The binder, a helical miniprotein of 69 residues, covered a surface built from strands, loops and an acidic stretch of helix, where aromatic side chains lay among polar ones. That surface belonged to ribosomal-protein-S5-alanine N-acetyltransferase from Arcobacteraceae.

Target sequence: MQIKTERLKIRTLQDSDLNDFFDIYKDEETCKYLLHNSWNEKNKNEEFKEKLSKQSLEKDFAINLACILDDVVIGEINIWNTQMKDCVEIGYCFNPKYGNKAYATEALKAVVEYLFINKNIHRIQANMDARNLVSAKLYEKIGMRREAYFIKDFYSKGEWTDSFIYGMLISDLKYKNKG

Starting binder: MELTVEYVKDALAQVKAVKKQSRLFRGAIYYLKDMIEFLEDGSEENIAKAREIYDAVFGENLKEMIAQR

Predicted starting complex, target first:
């Protein structure tokens, strides 16, 4: 899987991505609303190996994508199968060093289009910590609908947290492309 | 029941093998990793922390939850 955008190359992970991934995930604030804690020197190889193992939706039931600007991995997009046929869940995380340039928006729009058009996906959804307002706004910007708000439904990092569910169908992509 | 490193490592391997990974199962990976770390340390405090995580998230139904995948 390989996608090109105006500024980015998007591909599956490879062994050489480790150091750029560590630069993203070593930051505690970056990992605040993720399911895992920040990476450290002790665990970075194991954490990266797990991400690297997800190369195919068909074989591995998940795929992790490196988002590359000028040969540097600046972000990651995650795609997971759900319990429902042709319904996938997405997530993303971008290095704050490259923030406020709409790179995450550009990458997600391209990946979402690829999933609908090239992979014949029926529905794309995101399940996230409701406190992550930056991500909520980004999902809305790319055409996803906030379809649910659950109060204290998810136990994460020692506390009960609220959740947003965002959803999108191919018909939502059509509105987004009218520009 | 007594939580052992072996039991929790086996559960971790099974959760990682689940084909359709929900947010719950993706999060469970990290809780199980934390539990392993606490149990390997072996202090009374850390064993209690591992038990607390287990009771809050999994309960005695962990193997059954995995089997329903």

Every structure and outcome here came from computational prediction, with no assay behind it. The binder's second helix supplied most of the contacts, flanked by the preceding loop and parts of the first and third helices. Each variant was made from the baseline, the best design up to that point.

## Variant 1

K20S/Q21Y/R26L changed the loop and second helix. K20 had rested against target Q83, Q21 had grazed W80 and N81, and R26 had lain on W80 while forming a salt bridge with E89. The variant was expected to be a weaker binder. S20 lost steady contact, while Y21 packed against target K54, F61, A62 and W80 and made a backbone hydrogen bond to W80. L26 only brushed target L35, so the lost salt bridge may have contributed.

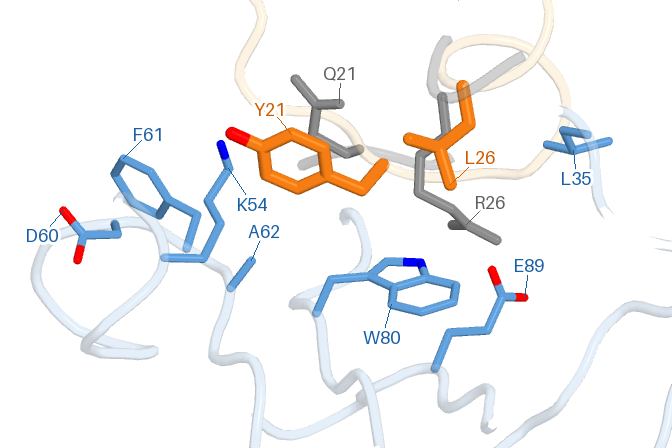
Q21Y and R26L near target F61, W80 and E89, with old side chains gray, new ones orange and target residues blue. In every panel, a dashed line is a polar contact in that particular model; the discussion ignores those that don't recur across predictions.

## Variant 2

K20E/R26V/V57L replaced the residues touching target Q83, the W80 and E89 pair, and Y155, respectively. The combination was computed to be unfavorable. The binder could not be placed reliably, so removal of the arginine that paired with target E89 was only a plausible cause.

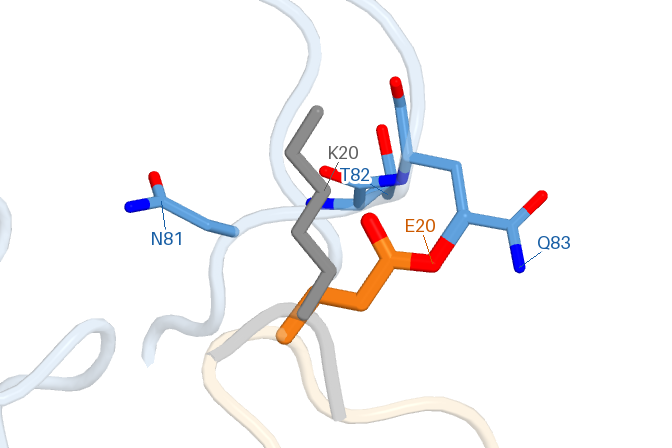
K20E beside target N81, T82 and Q83.

## Variant 3

R26F/G27S/Y30E fell within the second helix, where R26 had engaged target W80 and E89, G27 had skimmed L35, and Y30 had covered L35 and H36. This was predicted to be very harmful. No dependable binding geometry emerged, but removing a positive charge and adding a negative one probably suited the nearby target glutamates poorly.

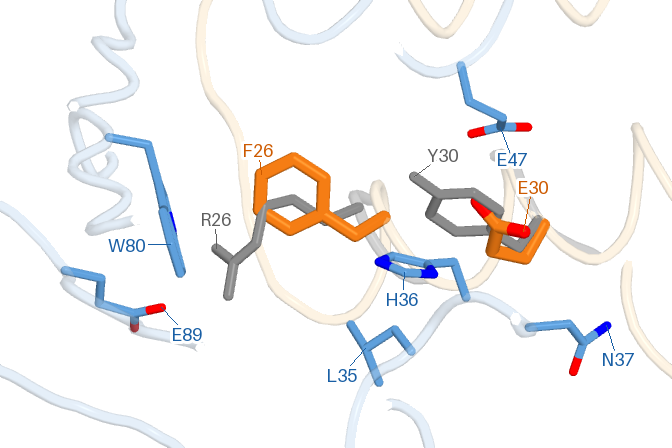
Y30E and R26F with target L35, H36, E47, W80 and E89.

## Variant 4

Y31N replaced a second-helix tyrosine that had packed against target Y155 and S156 and hydrogen-bonded to the backbone of Y155 and K157. The result was expected to be a much stronger binder and became the baseline. N31 kept only the bond to the target Y155 backbone. The contacts alone did not explain the gain; perhaps the small amide reached that backbone without crowding the loop.

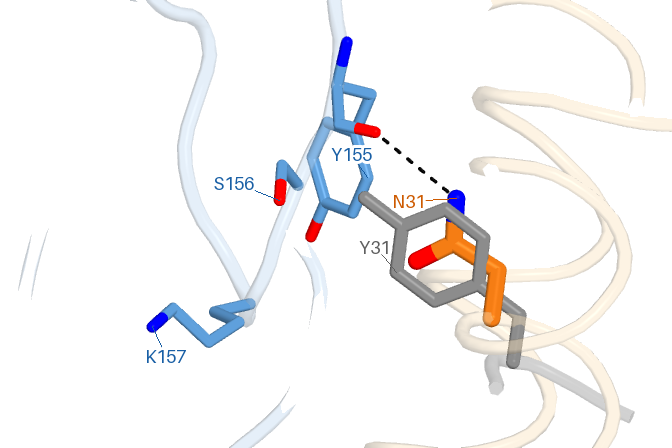
Y31N beside target Y155, S156 and K157.

## Variant 5

K19G/Y30N/G59K altered a loop lysine lying on target F61, the tyrosine over L35 and H36, and a loop glycine with no stable contact. The set was predicted to be helpful and was carried forward. G19 barely reached target F61, N30 kept L35, and K59 stayed free. Elsewhere, Q21 gained packing against target A62, R26 against L35, and R23 bonded to the backbone of N127. A more flexible loop may have let the binder settle, although no substitution was isolated.

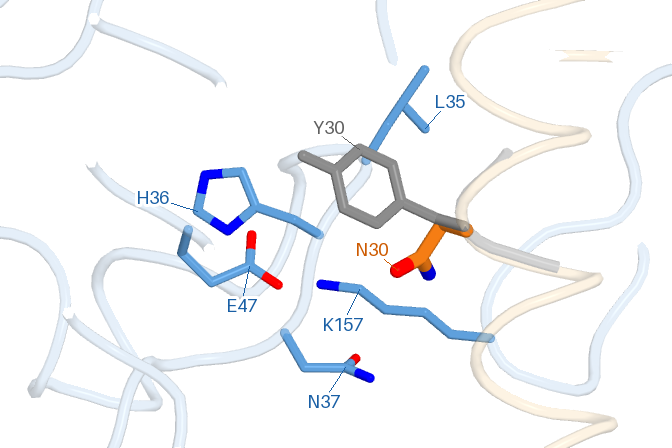
Y30N near target L35, H36 and E47.

## Variant 6

E6A/N30Y/E44P restored tyrosine where N30 had touched target L35, and removed noncontacting glutamates from the first and third helices. It was computed to be favorable and became the baseline. Y30 covered target L35 and H36 and now hydrogen-bonded to E47, while the newly gained contacts of R23 and R26 disappeared. The ring's greater reach was a likely benefit, though A6 and P44 could have acted indirectly from outside the interface.

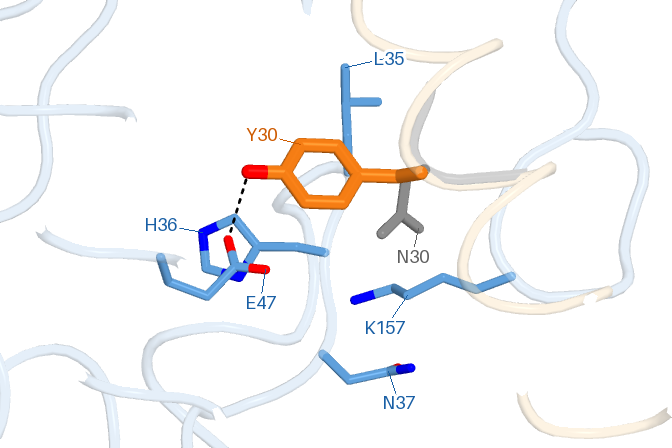
N30Y near target L35, H36 and E47.

## Variant 7

Before K20N/Q21E/R23L, K20 had grazed target Q83 and Q21 had lain against F61, A62 and W80. R23, in the second helix, had nestled among target L35, N127, M128 and F154, hydrogen-bonding to N127 and S163. The substitutions were predicted to be harmful. N20 remained marginal, and E21 kept its packing and added a salt bridge to target K54. L23 lost the hydrogen bonds and target M128, which was the likeliest cost.

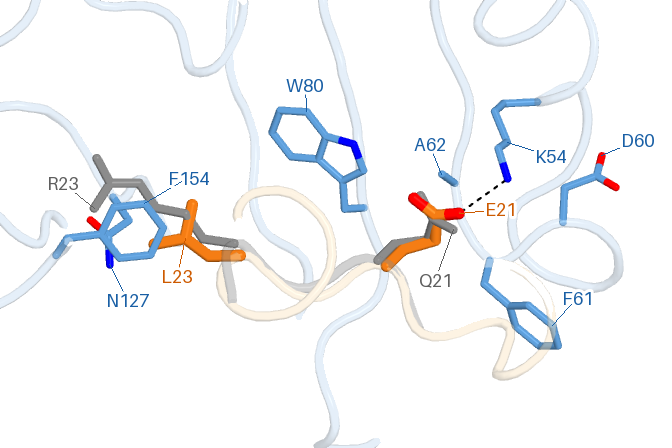
R23L and Q21E with target K54, F61, W80, N127 and F154.

## Variant 8

G19K/L24K/I47V involved peripheral positions: G19 and L24 had only brushed target F61 and F154, respectively, and binder I47 had no lasting contact. The set was predicted to be harmless but no improvement, so the baseline stood. K19 regained packing against target F61, while K24 and V47 added nothing, suggesting that this lysine contact counted for little.

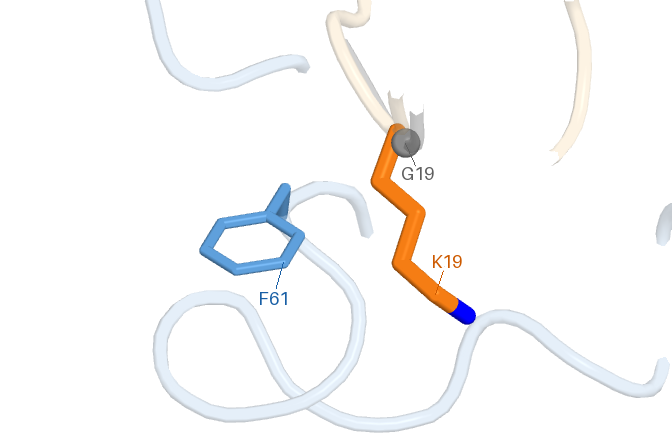
G19K beside target F61.

## Variant 9

R23K exchanged the arginine bonded to target N127 and S163 for another long, basic residue. It was computed to be about neutral and was not adopted. K23 kept those hydrogen bonds and the packing against target L35, N127 and F154, losing only M128. An amine on a flexible chain apparently could stand in for the guanidinium group.

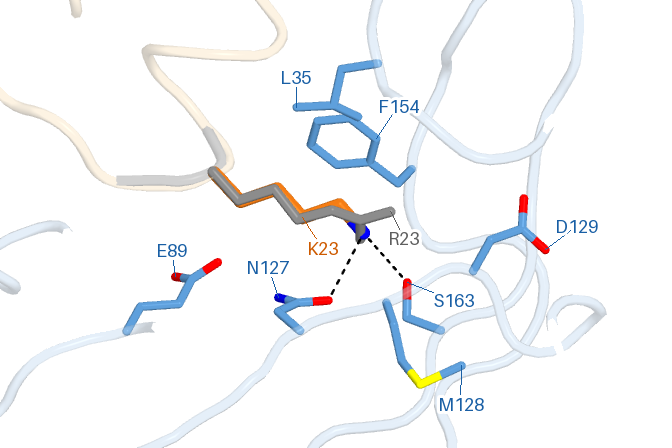
R23K among target L35, N127, M128, F154 and S163.

## Variant 10

R23H/Y30G/A56V changed that same arginine, the tyrosine touching target L35, H36 and E47, and a third-helix alanine against Y155 and W160. A weaker binder was expected. V56 kept its partners, but H23 lost its hydrogen bonds and target M128, and G30 scarcely reached L35. Either shortened side chain could have been responsible, and glycine also tends to destabilize helices.

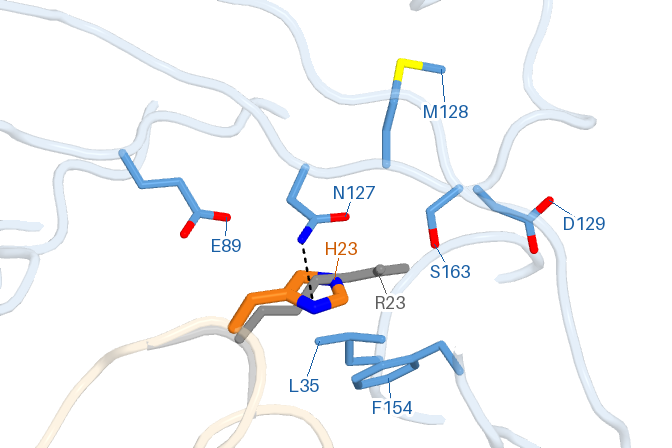
R23H among target L35, N127, F154 and S163.

## Variant 11

K16A/K33G/D34R replaced a first-helix lysine grazing target E46 and E50, a second-helix lysine salt-bridged to E47, and an aspartate hydrogen-bonded to N37. This was computed to be strongly unfavorable. A16 and G33 held no steady contact and R34 only skimmed target N37, although R26 gained L35. The binder probably needed the polar links at this end of its second helix.

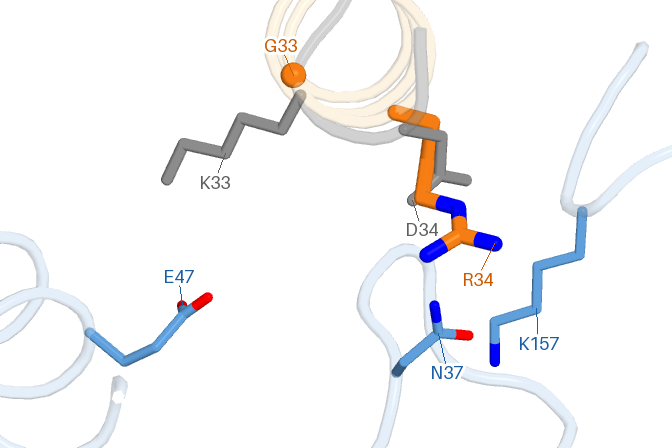
D34R and K33G with target N37, E47 and K157.

## Variant 12

Q21N/L24M/Y30K affected the glutamine on target F61, A62 and W80, the leucine near F154, and the tyrosine at L35, H36 and E47. The variant was expected to be a far weaker binder. N21 kept target W80 and bonded to the F61 backbone, M24 remained marginal, and K30 packed only against H36. Binder K33 also lost its salt bridge, so reduced packing and the release of target E47 may both have mattered.

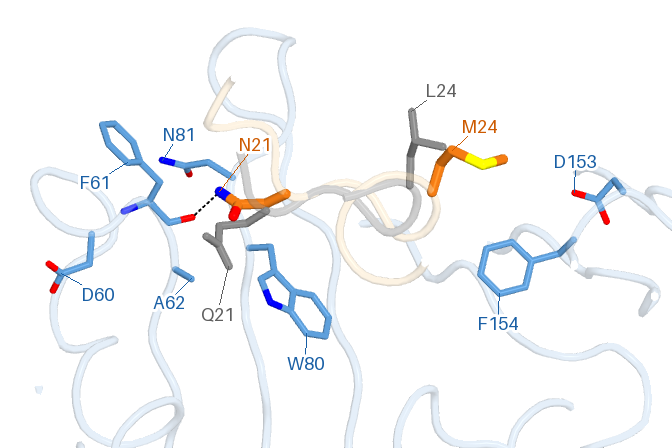
Q21N and L24M with target F61, A62, W80 and F154.

## Variant 13

R26I alone removed the arginine that lay on target W80 and paired with E89. It was predicted to be harmful. I26 packed against target L35 instead; Q21 traded F61 packing for a backbone hydrogen bond to W80, and Y30 gained packing on E47. A hydrocarbon cannot pair with a carboxylate, which likely explained the loss and fitted the earlier variants carrying leucine, valine or phenylalanine here.

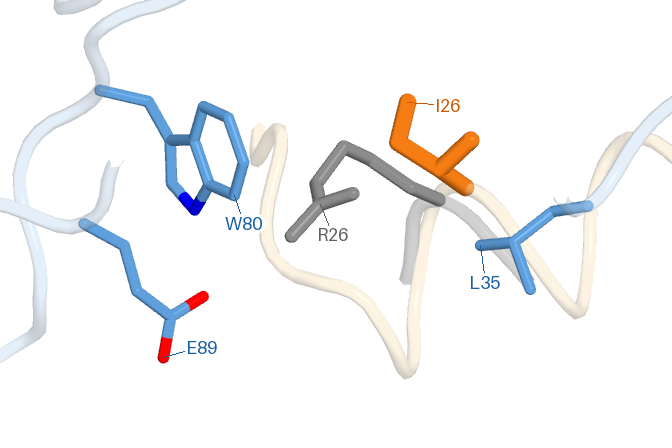
R26I with target L35, W80 and E89.

## Variant 14

G19K/Q21Y/K59I changed loop residues: G19 had grazed target F61, Q21 had rested on F61, A62 and W80, and K59 had been free. The combination was computed to be unfavorable. K19 packed on target F61, Y21 added K54, R26 gained L35, and I59 stayed unengaged. Binder V57, however, left target Y155, so added bulk at one edge may have loosened the other.

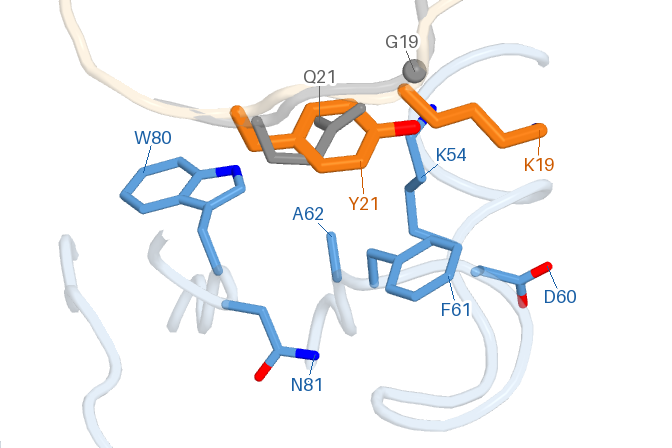
Q21Y and G19K with target K54, F61, A62 and W80.

## Variant 15

G27R/Y30W/A56L enlarged the glycine close to target L35 and F154, the tyrosine at L35, H36 and E47, and the alanine on Y155 and W160. It was predicted to be severely harmful. The complex was too uncertain for contacts to be read. Crowding was a reasonable guess, particularly where arginine replaced a glycine facing the target.

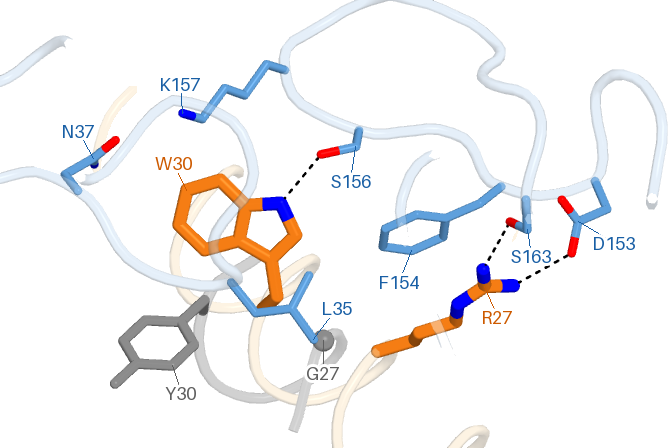
Y30W and G27R near target L35, N37, F154 and K157.

## Variant 16

R23F put an aromatic ring in place of the arginine that touched target F154 and bonded to N127 and S163. This variant was expected to be a weaker binder. F23 packed against target L35, N127 and F154 but lost M128 and made no hydrogen bonds, and Y30 lost its bond to E47. Packing alone seemed insufficient in this partly polar site.

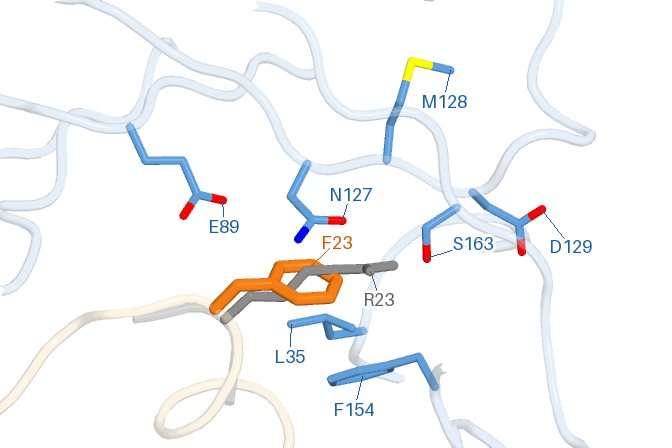
R23F among target L35, N127, F154 and S163.

## Variant 17

R23L, now on its own, again replaced the arginine bonded to target N127 and S163. The substitution was computed to be unfavorable. L23 packed against target L35, N127 and F154, just as lysine had, but could not hydrogen-bond through its side chain. That comparison pointed to the charged, hydrogen-donating tip as the feature that mattered.

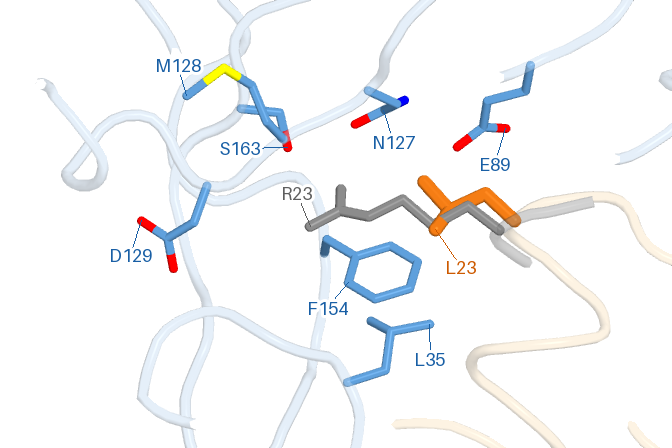
R23L among target L35, N127, F154 and S163.

## Variant 18

Q21Y/N31Q/A67S changed the glutamine on target F61, A62 and W80, the asparagine bonded to the Y155 backbone, and a noncontacting alanine in the fourth helix. Together they were predicted to be harmful. Y21 added packing and a hydrogen bond to target K54, Q31 kept the backbone bond, and S67 stayed free. R26 gained target L35, while Y30 lost its bond to E47. The contacts gave no clear cause, though larger side chains may have shifted the binder.

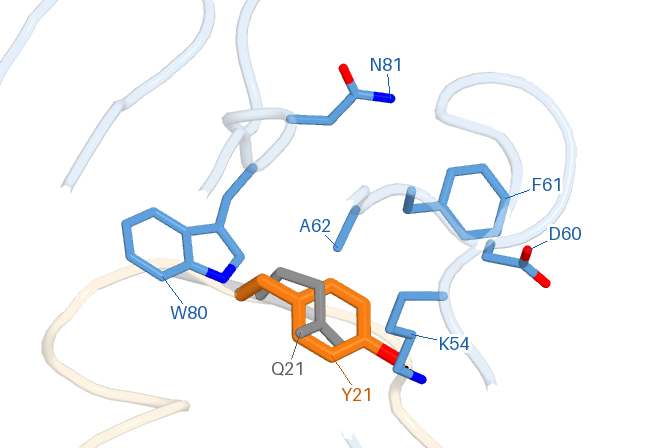
Q21Y with target K54, F61, A62 and W80.

## What the target wanted

The best design was variant 6, which carried E6A/K19G/Y31N/E44P/G59K relative to the start. It was expected to be a much stronger binder than the starting design, and its interface was modelled with confidence.

Final binder: MELTVAYVKDALAQVKAVGKQSRLFRGAIYNLKDMIEFLEDGSPENIAKAREIYDAVFKENLKEMIAQR

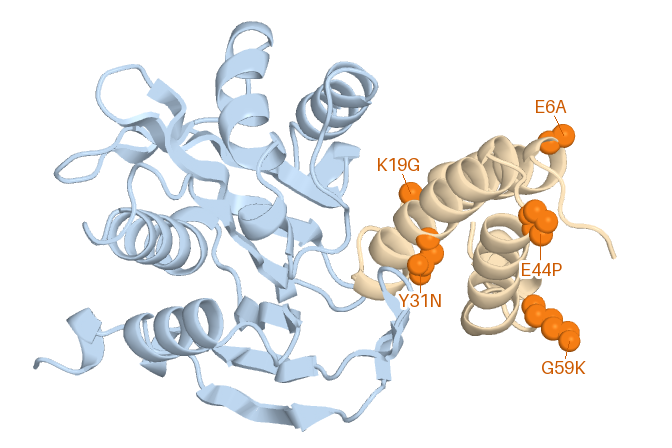
The final complex, with the target pale blue, the binder pale orange and side chains that differ from the start as orange spheres.

The predictions favored a second helix whose side chains combined packing with polar bonds. Binder position 23 suited arginine or lysine, long enough to pass target L35 and F154 and donate hydrogen bonds to N127 and S163. Position 26 suited arginine, lying on target W80 and pairing with E89. At position 31, a compact asparagine bonded to the target Y155 backbone gave the only gain traceable to a single substitution.

Evidence elsewhere came from combined substitutions and was less certain. It favored binder Y30 over target L35 and H36, K33 paired with target E47, D34 bonded to target N37, and Q21 against target F61, A62 and W80. Small hydrophobic residues at binder positions 56 and 57 covered target Y155, with A56 also reaching W160.

The predictions argued against hydrophobic replacements at binder positions 23 and 26, against tyrosine at 31 and, more tentatively, against bulk at 21 or 27 and the loss of partners for target E47. Extra contacts were no guarantee of a better predicted binder.